User: The target is an anti-sigma factor antagonist from Nocardiopsis.

Target sequence: MPDLTIASALHQSGLVLILDGEIDMATEAHFQDATTGALTTQPFGRVVLDCTDLRFIDSSGLRVLIRAHKFAKEQRALLVIAAAPPRVLQTLRITSLDTRIPVFGSVSQALAAPQTA

Starting minibinder: MRRRERRRRDRFLRREFRRLRRLLIRFLRSYYPDFWDQFREYLRRRRPGRRRGSDPQRELFNLLDLLLDLPEEEDEEFALEIAASVLRRFRRRR

In silico complex, binder last:
């Protein structure tokens, strides 16, 4: 049973991917397709991962995040994480991805951030 | 000149990290076979969409899985940060 829904919302300062559910080996392909697609449409732009309703991410999802971060740099785009709940935030801190990918407490903060982060 | 030297160093470091990962696998299989068996069983039994909250052993297994199969495009410093997290958790499990 797929357990990840991804919606997009285009804002003036970036594209927001709204993640609802869990990212694991069953859903990582969906997550990868969504992040790649968003970044492809946002050269020199901003893609915000809204993690408000993201309940879980494992090594499968973290590998996608790592690849997405590098792809964003190639596109000269900014990939950022917003509103990660405590469990997801802890996973990002454990892997030190929070030092590589900017993390914000809210989507509003992520959309307002300087483009050159 | 300087840029060419940096690229050569980066390729060397990537090769060395791959060698270190293989050595880690041999080490765990040789000196911590019960842990290695539990890790392999965890990977085999891992099911999509099924979880039991934040379990320290599951966190360790997921970090080890990430370390052993990092994408080739990641930098070596990031791989070291993940390795440090694995080692800290491995030591604490005892």
């Amino acid at each position: 049973m797929p357990d990840l829904t991804i919606a997009s919302a285009l804002h003036q300062s970036g594209l927001v991917l709204i993640l609802d559910g869990e990212i694991d080996m069953a859903t990582e392909a969906h997550f990868q397709d969504a992040t790649t697609g968003a970044l492809t449409t946002q050269p020199f732009g901003r893609v915000v991962l809204d993690c408000t309703d993201l309940r879980f991410i494992d090594s499968s999802g973290l590998r996608v995040l790592i690849r997405a971060h590098k792809f964003a740099k190639e596109q000269r785009a900014l990939l950022v994480i917003a509103a990660a709940p405590p469990r997801v935030l802890q996973t990002l801190r454990i892997t030190s991805l929070d030092t590589r990918i900017p993390v914000f407490g809210s989507v509003s903060q992520a959309l307002a951030a300087p483009q050159t982060a | 000149m300087r840029r060419r030297e940096r690229r050569r160093r980066d390729r060397f470091l990537r090769r060395e990290f791959r060698r270190l990962r293989r050595l880690l696998i041999r080490f765990l299989r040789s000196y911590y076979p019960d842990f290695w068996d539990q890790f392999r069983e965890y990977l085999r039994r891992r099911r999509p969409g099924r979880r039991r909250g934040s379990d320290p052993q599951r966190e360790l297994f997921n970090l080890l899985d990430l370390l052993l199969d990092l994408p080739e495009e990641e930098d070596e410093e990031f791989a070291l940060e993940i390795a440090a997290s694995v080692l800290r958790r491995f030591r604490r499990r005892r």

Expert: All structures and outcomes here come from computation, with no experimental measurement.

User: What do the binder mutations Arg47Gly, Leu70Ile and Arg89Ala do?

Expert: This mutant is inferior by the score, so the starting design remains the current lead. Arg89, in helix 4, lay against target Ile94, which alanine may be too short to reach. Loop residue Leu70 only grazed target Ile66, and Arg47 in helix 2 had no stable partner. The mutant cannot be placed reliably, leaving the cause open.

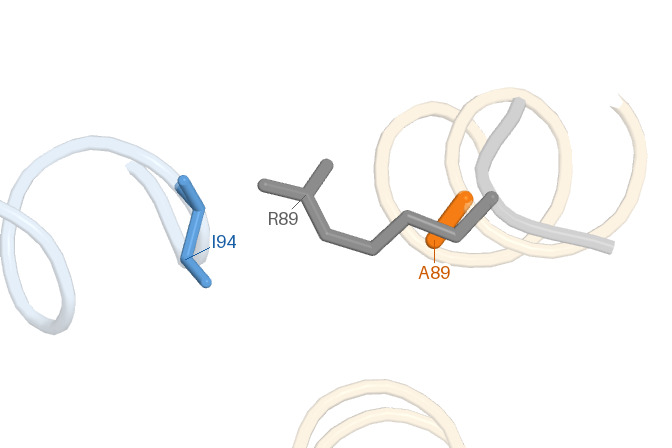
Arg89Ala near target Ile94, with the old side chain gray, the new one orange and the target's residues blue. The close-ups each come from a single predicted structure, whose polar contacts are dashed; only those that persist from model to model count as bonds in the text.

User: What about Leu20Ile, Pro48Arg, Glu59Gln and Asn62Leu?

Expert: The modelled interface improves greatly, and all four carry forward into the new lead. In helix 3, Gln59 rests on target Ile94 and Leu62 on target Ser59, where their predecessors hardly touched the target. Dropping a charge and adding a hydrophobic side chain may suit this partly nonpolar surface. Position 20 stays out of contact, and position 48 loses target Ala26, while nearby Arg46 gains target Met25 and Ser60. No single mutation can be credited.

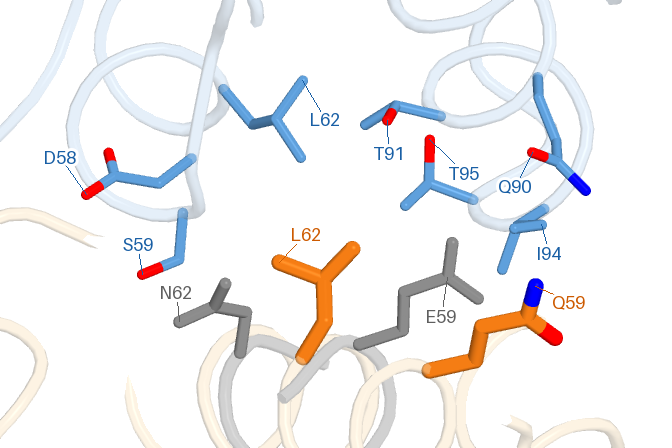
Asn62Leu and Glu59Gln with target Ser59, Gln90, Ile94 and their neighbors.

User: And Leu70Phe, Pro71Leu and Asp75Asn, in the loop after helix 3?

Expert: Predicted binding is sharply reduced. Pro71 nestled against target Arg63, Ile66 and Arg67, but neither Leu71 nor Phe70 holds a contact. Neutral Asn75 gives up the salt bridge to target Arg100. Proline's rigidity and aspartate's charge may both help seat this loop.

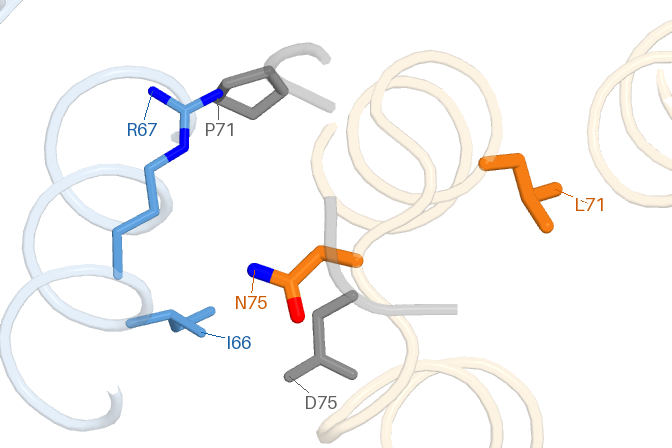
Pro71Leu and Asp75Asn near target Ile66 and Arg67, with the old binder laid onto the new pose.

User: How do Arg51Ala, Leu66Phe and Pro71Ala fare?

Expert: The mutant is far less likely to bind, by the model, and has no dependable pose. Alanine cannot reproduce loop residue Arg51's salt bridge to target Glu22, and Pro71's ring is gone too. In helix 3, phenylalanine may be too bulky where Leu66 met target Thr95.

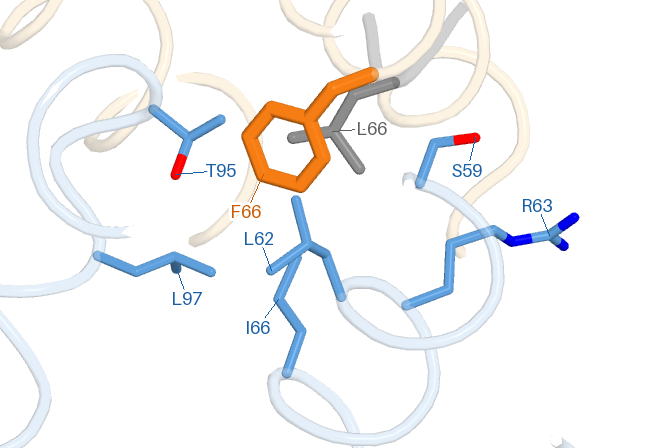
Leu66Phe among target Leu62, Ile66, Thr95 and nearby residues.

User: What happens with Arg50Ile, Leu70Ile and Phe78Tyr?

Expert: Predicted affinity is much higher, and this becomes the current lead with all three mutations. In helix 4, Tyr78 keeps phenylalanine's contacts with target Ile66, Leu97 and Arg100, adds Ser96, and hydrogen bonds to the backbone of target Thr95. Ile50 stays off the target and Ile70 only skims it. The hydroxyl, which gives the ring a polar anchor, is a plausible cause, though it is not tested alone.

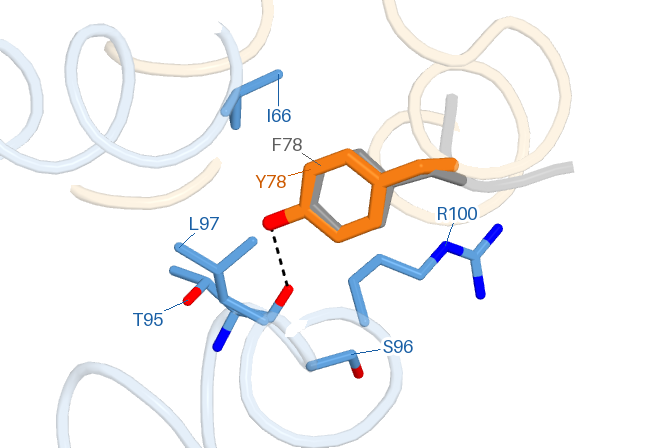
Phe78Tyr with target Ile66, Thr95, Ser96, Leu97 and Arg100.

User: What of Leu62Thr, Asp69Trp, Tyr78Phe and Ile82His?

Expert: The modelled interface deteriorates badly, with no trustworthy placement. In the lead, binder Leu62 and helix 4's Ile82 both lean on target Thr95, and their replacements are more polar. Phe78 lacks the bonding hydroxyl, and tryptophan puts a large ring where Asp69 met target Arg63. Any of these could contribute.

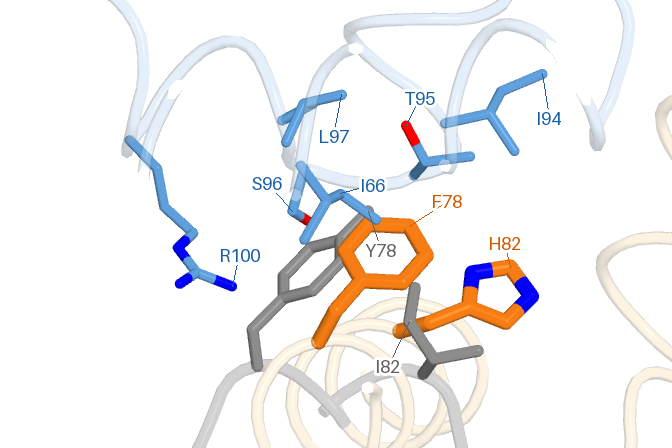
Tyr78Phe and Ile82His near target Ile94, Thr95, Leu97 and their neighbors.

User: And Arg46Lys, Leu63Val and Pro71Gln?

Expert: This one is far inferior by the score. Arg46, in helix 2, lay against target Met25, formed a salt bridge with Asp58 and hydrogen bonded to Ser60. Lysine only bonds to target Ser59, suggesting that charge alone cannot replace arginine's broad tip. In helix 3, the shorter Val63 keeps target Ile94 but loses Thr95, and Gln71 loses proline's contacts.

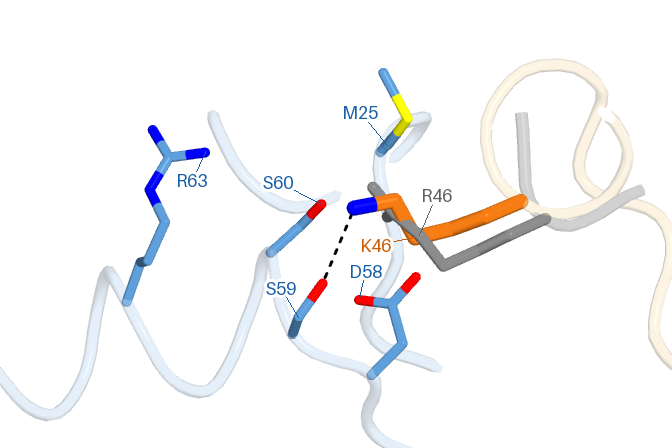
Arg46Lys with target Met25, Asp58, Ser59, Ser60 and Arg63.

User: What do Tyr78Phe, Ile82Ala and Arg89Ala do in helix 4?

Expert: They leave predicted affinity much lower. Phe78 still meets target Ile66, Leu97 and Arg100, but loses Ser96 and the bond to Thr95's backbone. Ala82 no longer reaches target Thr95, and Ala89 loses a faint touch on target Ile94. Trimming these side chains probably loosens the helix's fit.

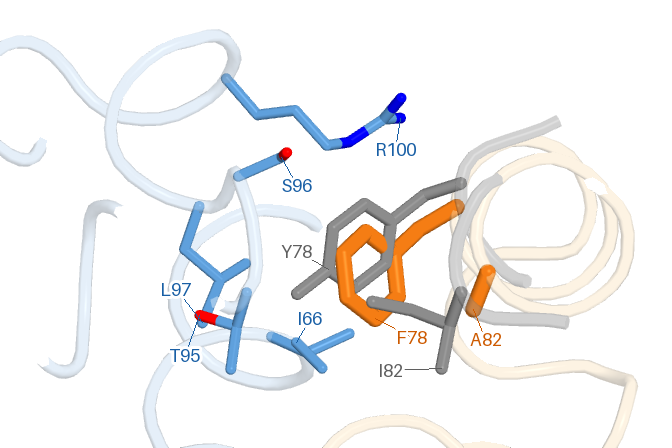
Tyr78Phe and Ile82Ala with target Ile66, Thr95, Ser96, Leu97 and Arg100.

User: How about Arg51Phe, Leu63Arg and Glu74His?

Expert: Binding is predicted to be greatly reduced. The lead's Arg51 pairs with target Glu22 and Asp24 and lies on Phe56, whereas the uncharged ring only brushes target Phe56 and Arg87. Binder Arg63 bonds to the backbone of target Ile94 but loses Thr95. In the loop, Glu74 sat against target Ile66, Arg67 and Lys70, a basic patch that histidine scarcely engages.

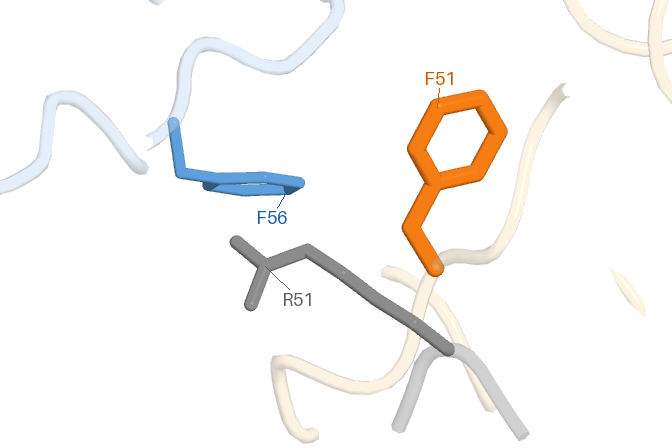
Arg51Phe near target Phe56, with the old binder laid onto the new pose.

User: What comes of Tyr78Phe, Ile82Met and Arg89Phe?

Expert: By the model, this mutant is much less likely to bind. Phe78 retains tyrosine's packing partners but not its hydrogen bond, and flexible Met82 only grazes target Thr95. Phe89 does settle on target Ile94, yet binder Leu63 loses that residue. Hydrophobicity alone seems insufficient here, though the effects at 78 and 82 cannot be separated.

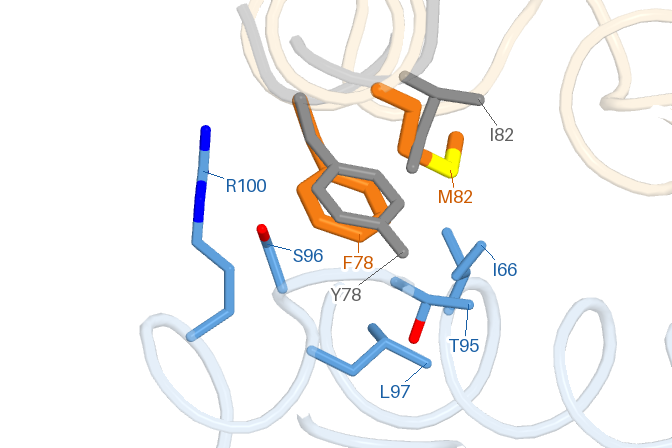
Tyr78Phe and Ile82Met beside target Ile66, Thr95, Ser96, Leu97 and Arg100.

User: And Arg51His, Pro71Asp, Asp75Phe and Glu81Ser?

Expert: The modelled interface deteriorates markedly. His51 keeps target Phe56 and bonds through the backbone with target Arg87, but forms no salt bridges. Asp71 finds no partner despite the target's nearby arginines, and Phe75 cannot pair with target Arg100. In helix 4, the short Ser81 loses glutamate's hydrogen bond to target Ser96.

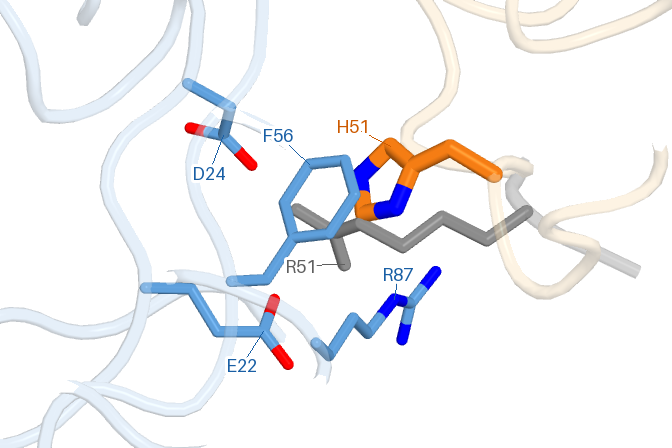
Arg51His with target Glu22, Asp24, Phe56 and Arg87.

User: What about Arg51Tyr, Asp65Gly, Glu77Arg and Glu81Lys?

Expert: Predicted binding falls steeply. Tyr51 makes no lasting contact. Asp65, in helix 3, hydrogen bonded to target Ser59 and formed a salt bridge with target Arg63, both of which glycine loses. Arg77 is out of contact, and Lys81 touches target Ser96 without bonding. These two charge reversals near target Arg100 may add repulsion.

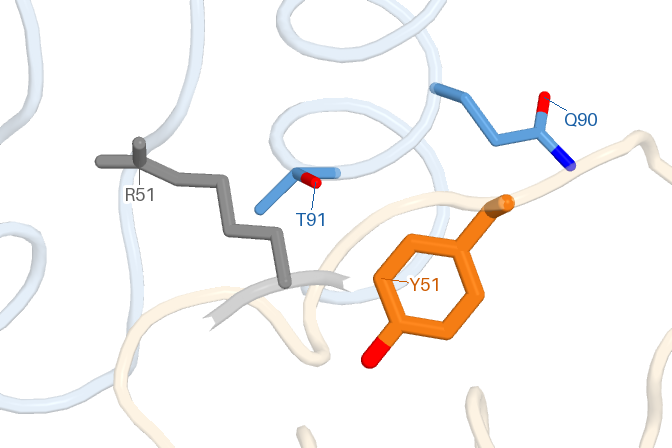
Arg51Tyr with target Gln90 and Thr91, the old binder laid onto the new pose.

User: How do Leu66Met, Asp69Thr, Ile70Leu and Glu81Asp compare with the lead?

Expert: The mutant is greatly inferior by the score. Met66 keeps target Leu62 but trades Thr95 for Ser59. Thr69, ending helix 3, still bonds to target Arg63, though without a negative charge. Leu70 stays marginal, and Asp81 swaps the bond to target Ser96 for a salt bridge with Arg100. These modest shifts do not readily explain so large a drop.

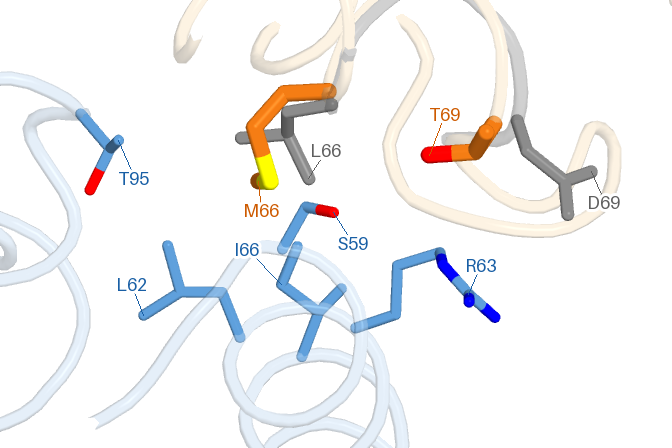
Leu66Met and Asp69Thr with target Ser59, Leu62, Arg63, Ile66 and Thr95.

User: And Arg51Lys, Asp65Glu, Glu74Gln and Ile82Arg?

Expert: Predicted affinity is far lower, and the pose is uncertain. Lys51 and Glu65 preserve charge but alter the geometry that served target Glu22, Asp24 and Arg63. Gln74 removes a charge beside target Arg67 and Lys70, while Arg82 introduces one where isoleucine met target Thr95. Which matters most is unclear.

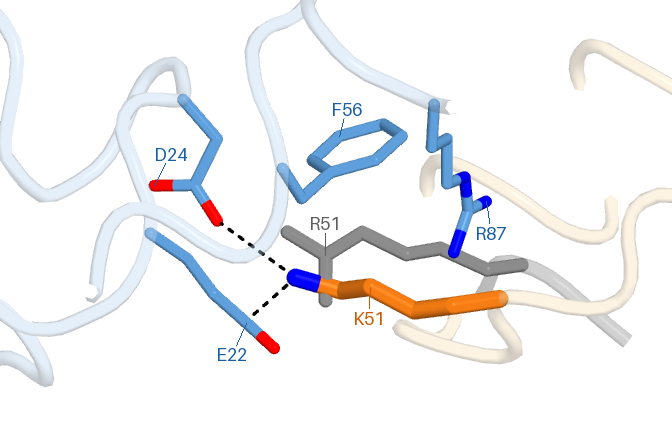
Arg51Lys near target Glu22, Asp24, Phe56 and Arg87.

User: What do Leu66Phe, Pro71Ala, Ile82Ala and Arg89Ala give?

Expert: They give a mutant far less likely to bind, with no arrangement the model trusts. Phenylalanine may crowd the spot where Leu66 met target Leu62 and Thr95. The alanines shrink side chains that faced target Arg63, Ile66, Arg67, Ile94 and Thr95, probably leaving gaps.

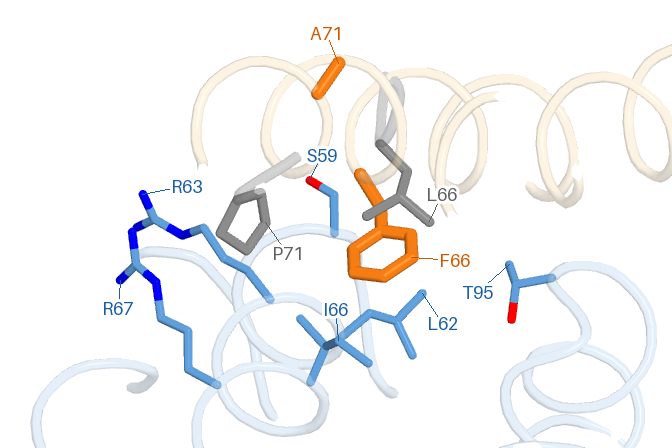
Leu66Phe and Pro71Ala with target Leu62, Arg63, Ile66, Arg67 and their neighbors.

User: What happens with Arg51Phe, Pro71Thr, Glu81Asp and Arg89Tyr?

Expert: The modelled interface deteriorates severely. Phe51 just skims target Phe56, while Thr71 and Tyr89 hold no contact. Binder Arg52 takes over the salt bridges to target Glu22 and Asp24, and Asp81 pairs with target Arg100. These gains apparently cannot offset the losses, which include Arg46's bond to target Ser60.

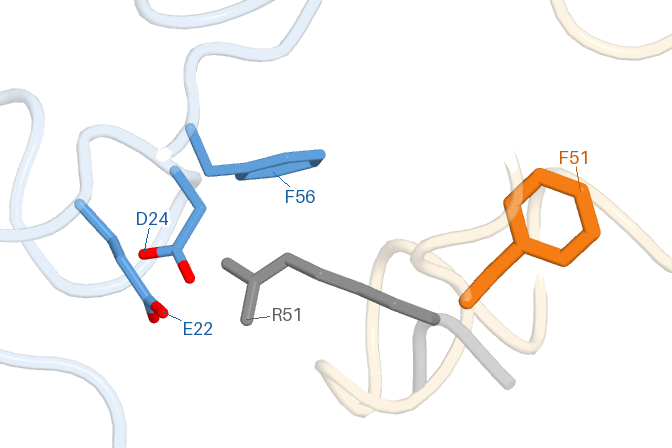
Arg51Phe beside target Glu22, Asp24 and Phe56.

User: How about Arg58Leu, Asp65Glu, Ile70Ser and Tyr78Asn?

Expert: Predicted binding is heavily reduced, and no convincing pose emerges. Asparagine lacks the ring that spanned target Ile66, Leu97 and Arg100, and Glu65 may overshoot aspartate's partners, target Ser59 and Arg63. Arg58 in helix 3 and Ile70 had little or no contact, so they are less obvious causes.

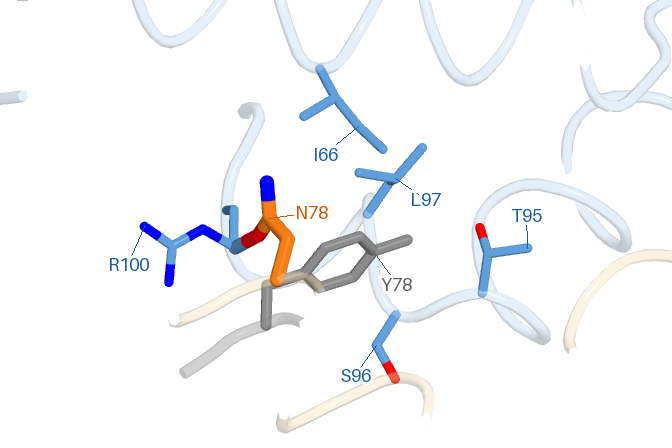
Tyr78Asn among target Ile66, Thr95, Ser96, Leu97 and Arg100.

User: And Arg46Thr, Arg51Trp and Leu66Tyr?

Expert: By the score, this is far inferior, and its position on the target is unresolved. Both arginines that paired with target Glu22, Asp24 and Asp58 give way to neutral residues. Tyr66 may also be too large for leucine's place beside target Leu62 and Thr95.

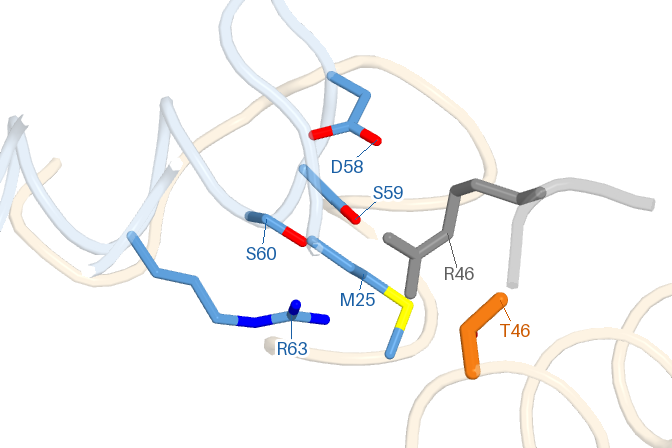
Arg46Thr near target Met25, Asp58 and Ser60, with the mutant laid onto the earlier design's pose.

User: What about Arg18Asp, Arg46Gly, Leu62Asn and Arg94Ala?

Expert: Predicted affinity is much lower. Gly46 retains only a trace of contact with target Met25, losing Asp58 and Ser60. Asn62 leaves target Thr95 for Asp58 and a bond to Ser59's backbone, apparently a poor exchange. Positions 18, in helix 1, and 94, at the tail, are off the interface before and after.

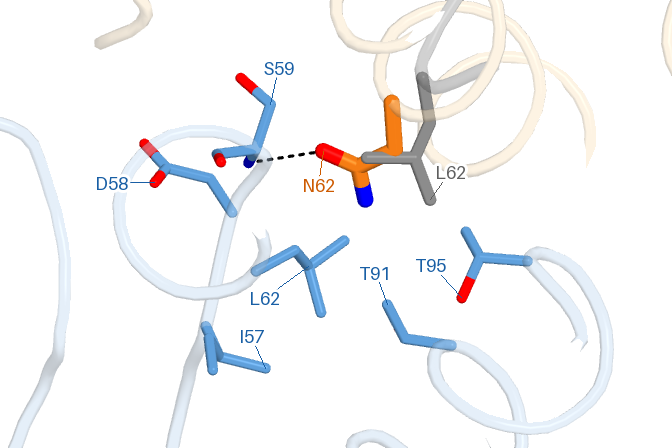
Leu62Asn with target Asp58, Ser59, Thr95 and surrounding residues.

User: Which design is best overall, and what does this target want from a binder?

Expert: The best is the current lead, carrying Leu20Ile, Pro48Arg, Arg50Ile, Glu59Gln, Asn62Leu, Leu70Ile and Phe78Tyr. Its modelled interface is confident and far superior to the start by the score.

Final sequence: MRRRERRRRDRFLRREFRRIRRLLIRFLRSYYPDFWDQFREYLRRRRRGIRRGSDPQRQLFLLLDLLLDIPEEEDEEYALEIAASVLRRFRRRR

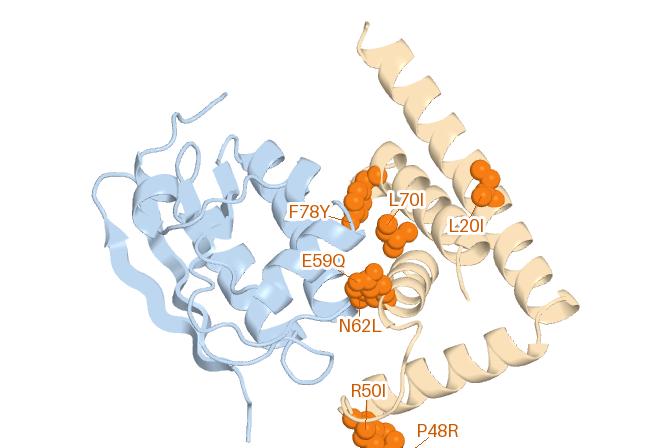
The whole final complex, with the target pale blue, the binder pale orange and side chains that differ from the start as orange spheres.

The predictions favor an aliphatic center, with binder Leu62, Leu63, Leu66 and Ile82 gathered around target Thr95 and reaching Leu62 and Ile94, and neutral Gln59 alongside. They favor tyrosine at 78, its ring against target Ile66 and Leu97 and its hydroxyl available to the Thr95 backbone.

Around that center, they favor complementary charges. Binder Arg46 and Arg51 face target Asp58, Glu22 and Asp24. Binder Asp65, Asp69, Glu74 and Asp75 face target Arg63, Arg67, Lys70 and Arg100, while Glu81 bonds to target Ser96. Proline at 71 seats the loop against target Arg63, Ile66 and Arg67.

The predictions disfavor replacing either arginine or the proline, putting aromatic rings at 66, shrinking or polarizing the center, removing Tyr78's hydroxyl, and neutralizing or reversing the acidic residues. Every mutant combines several mutations, so each single-position preference remains an inference.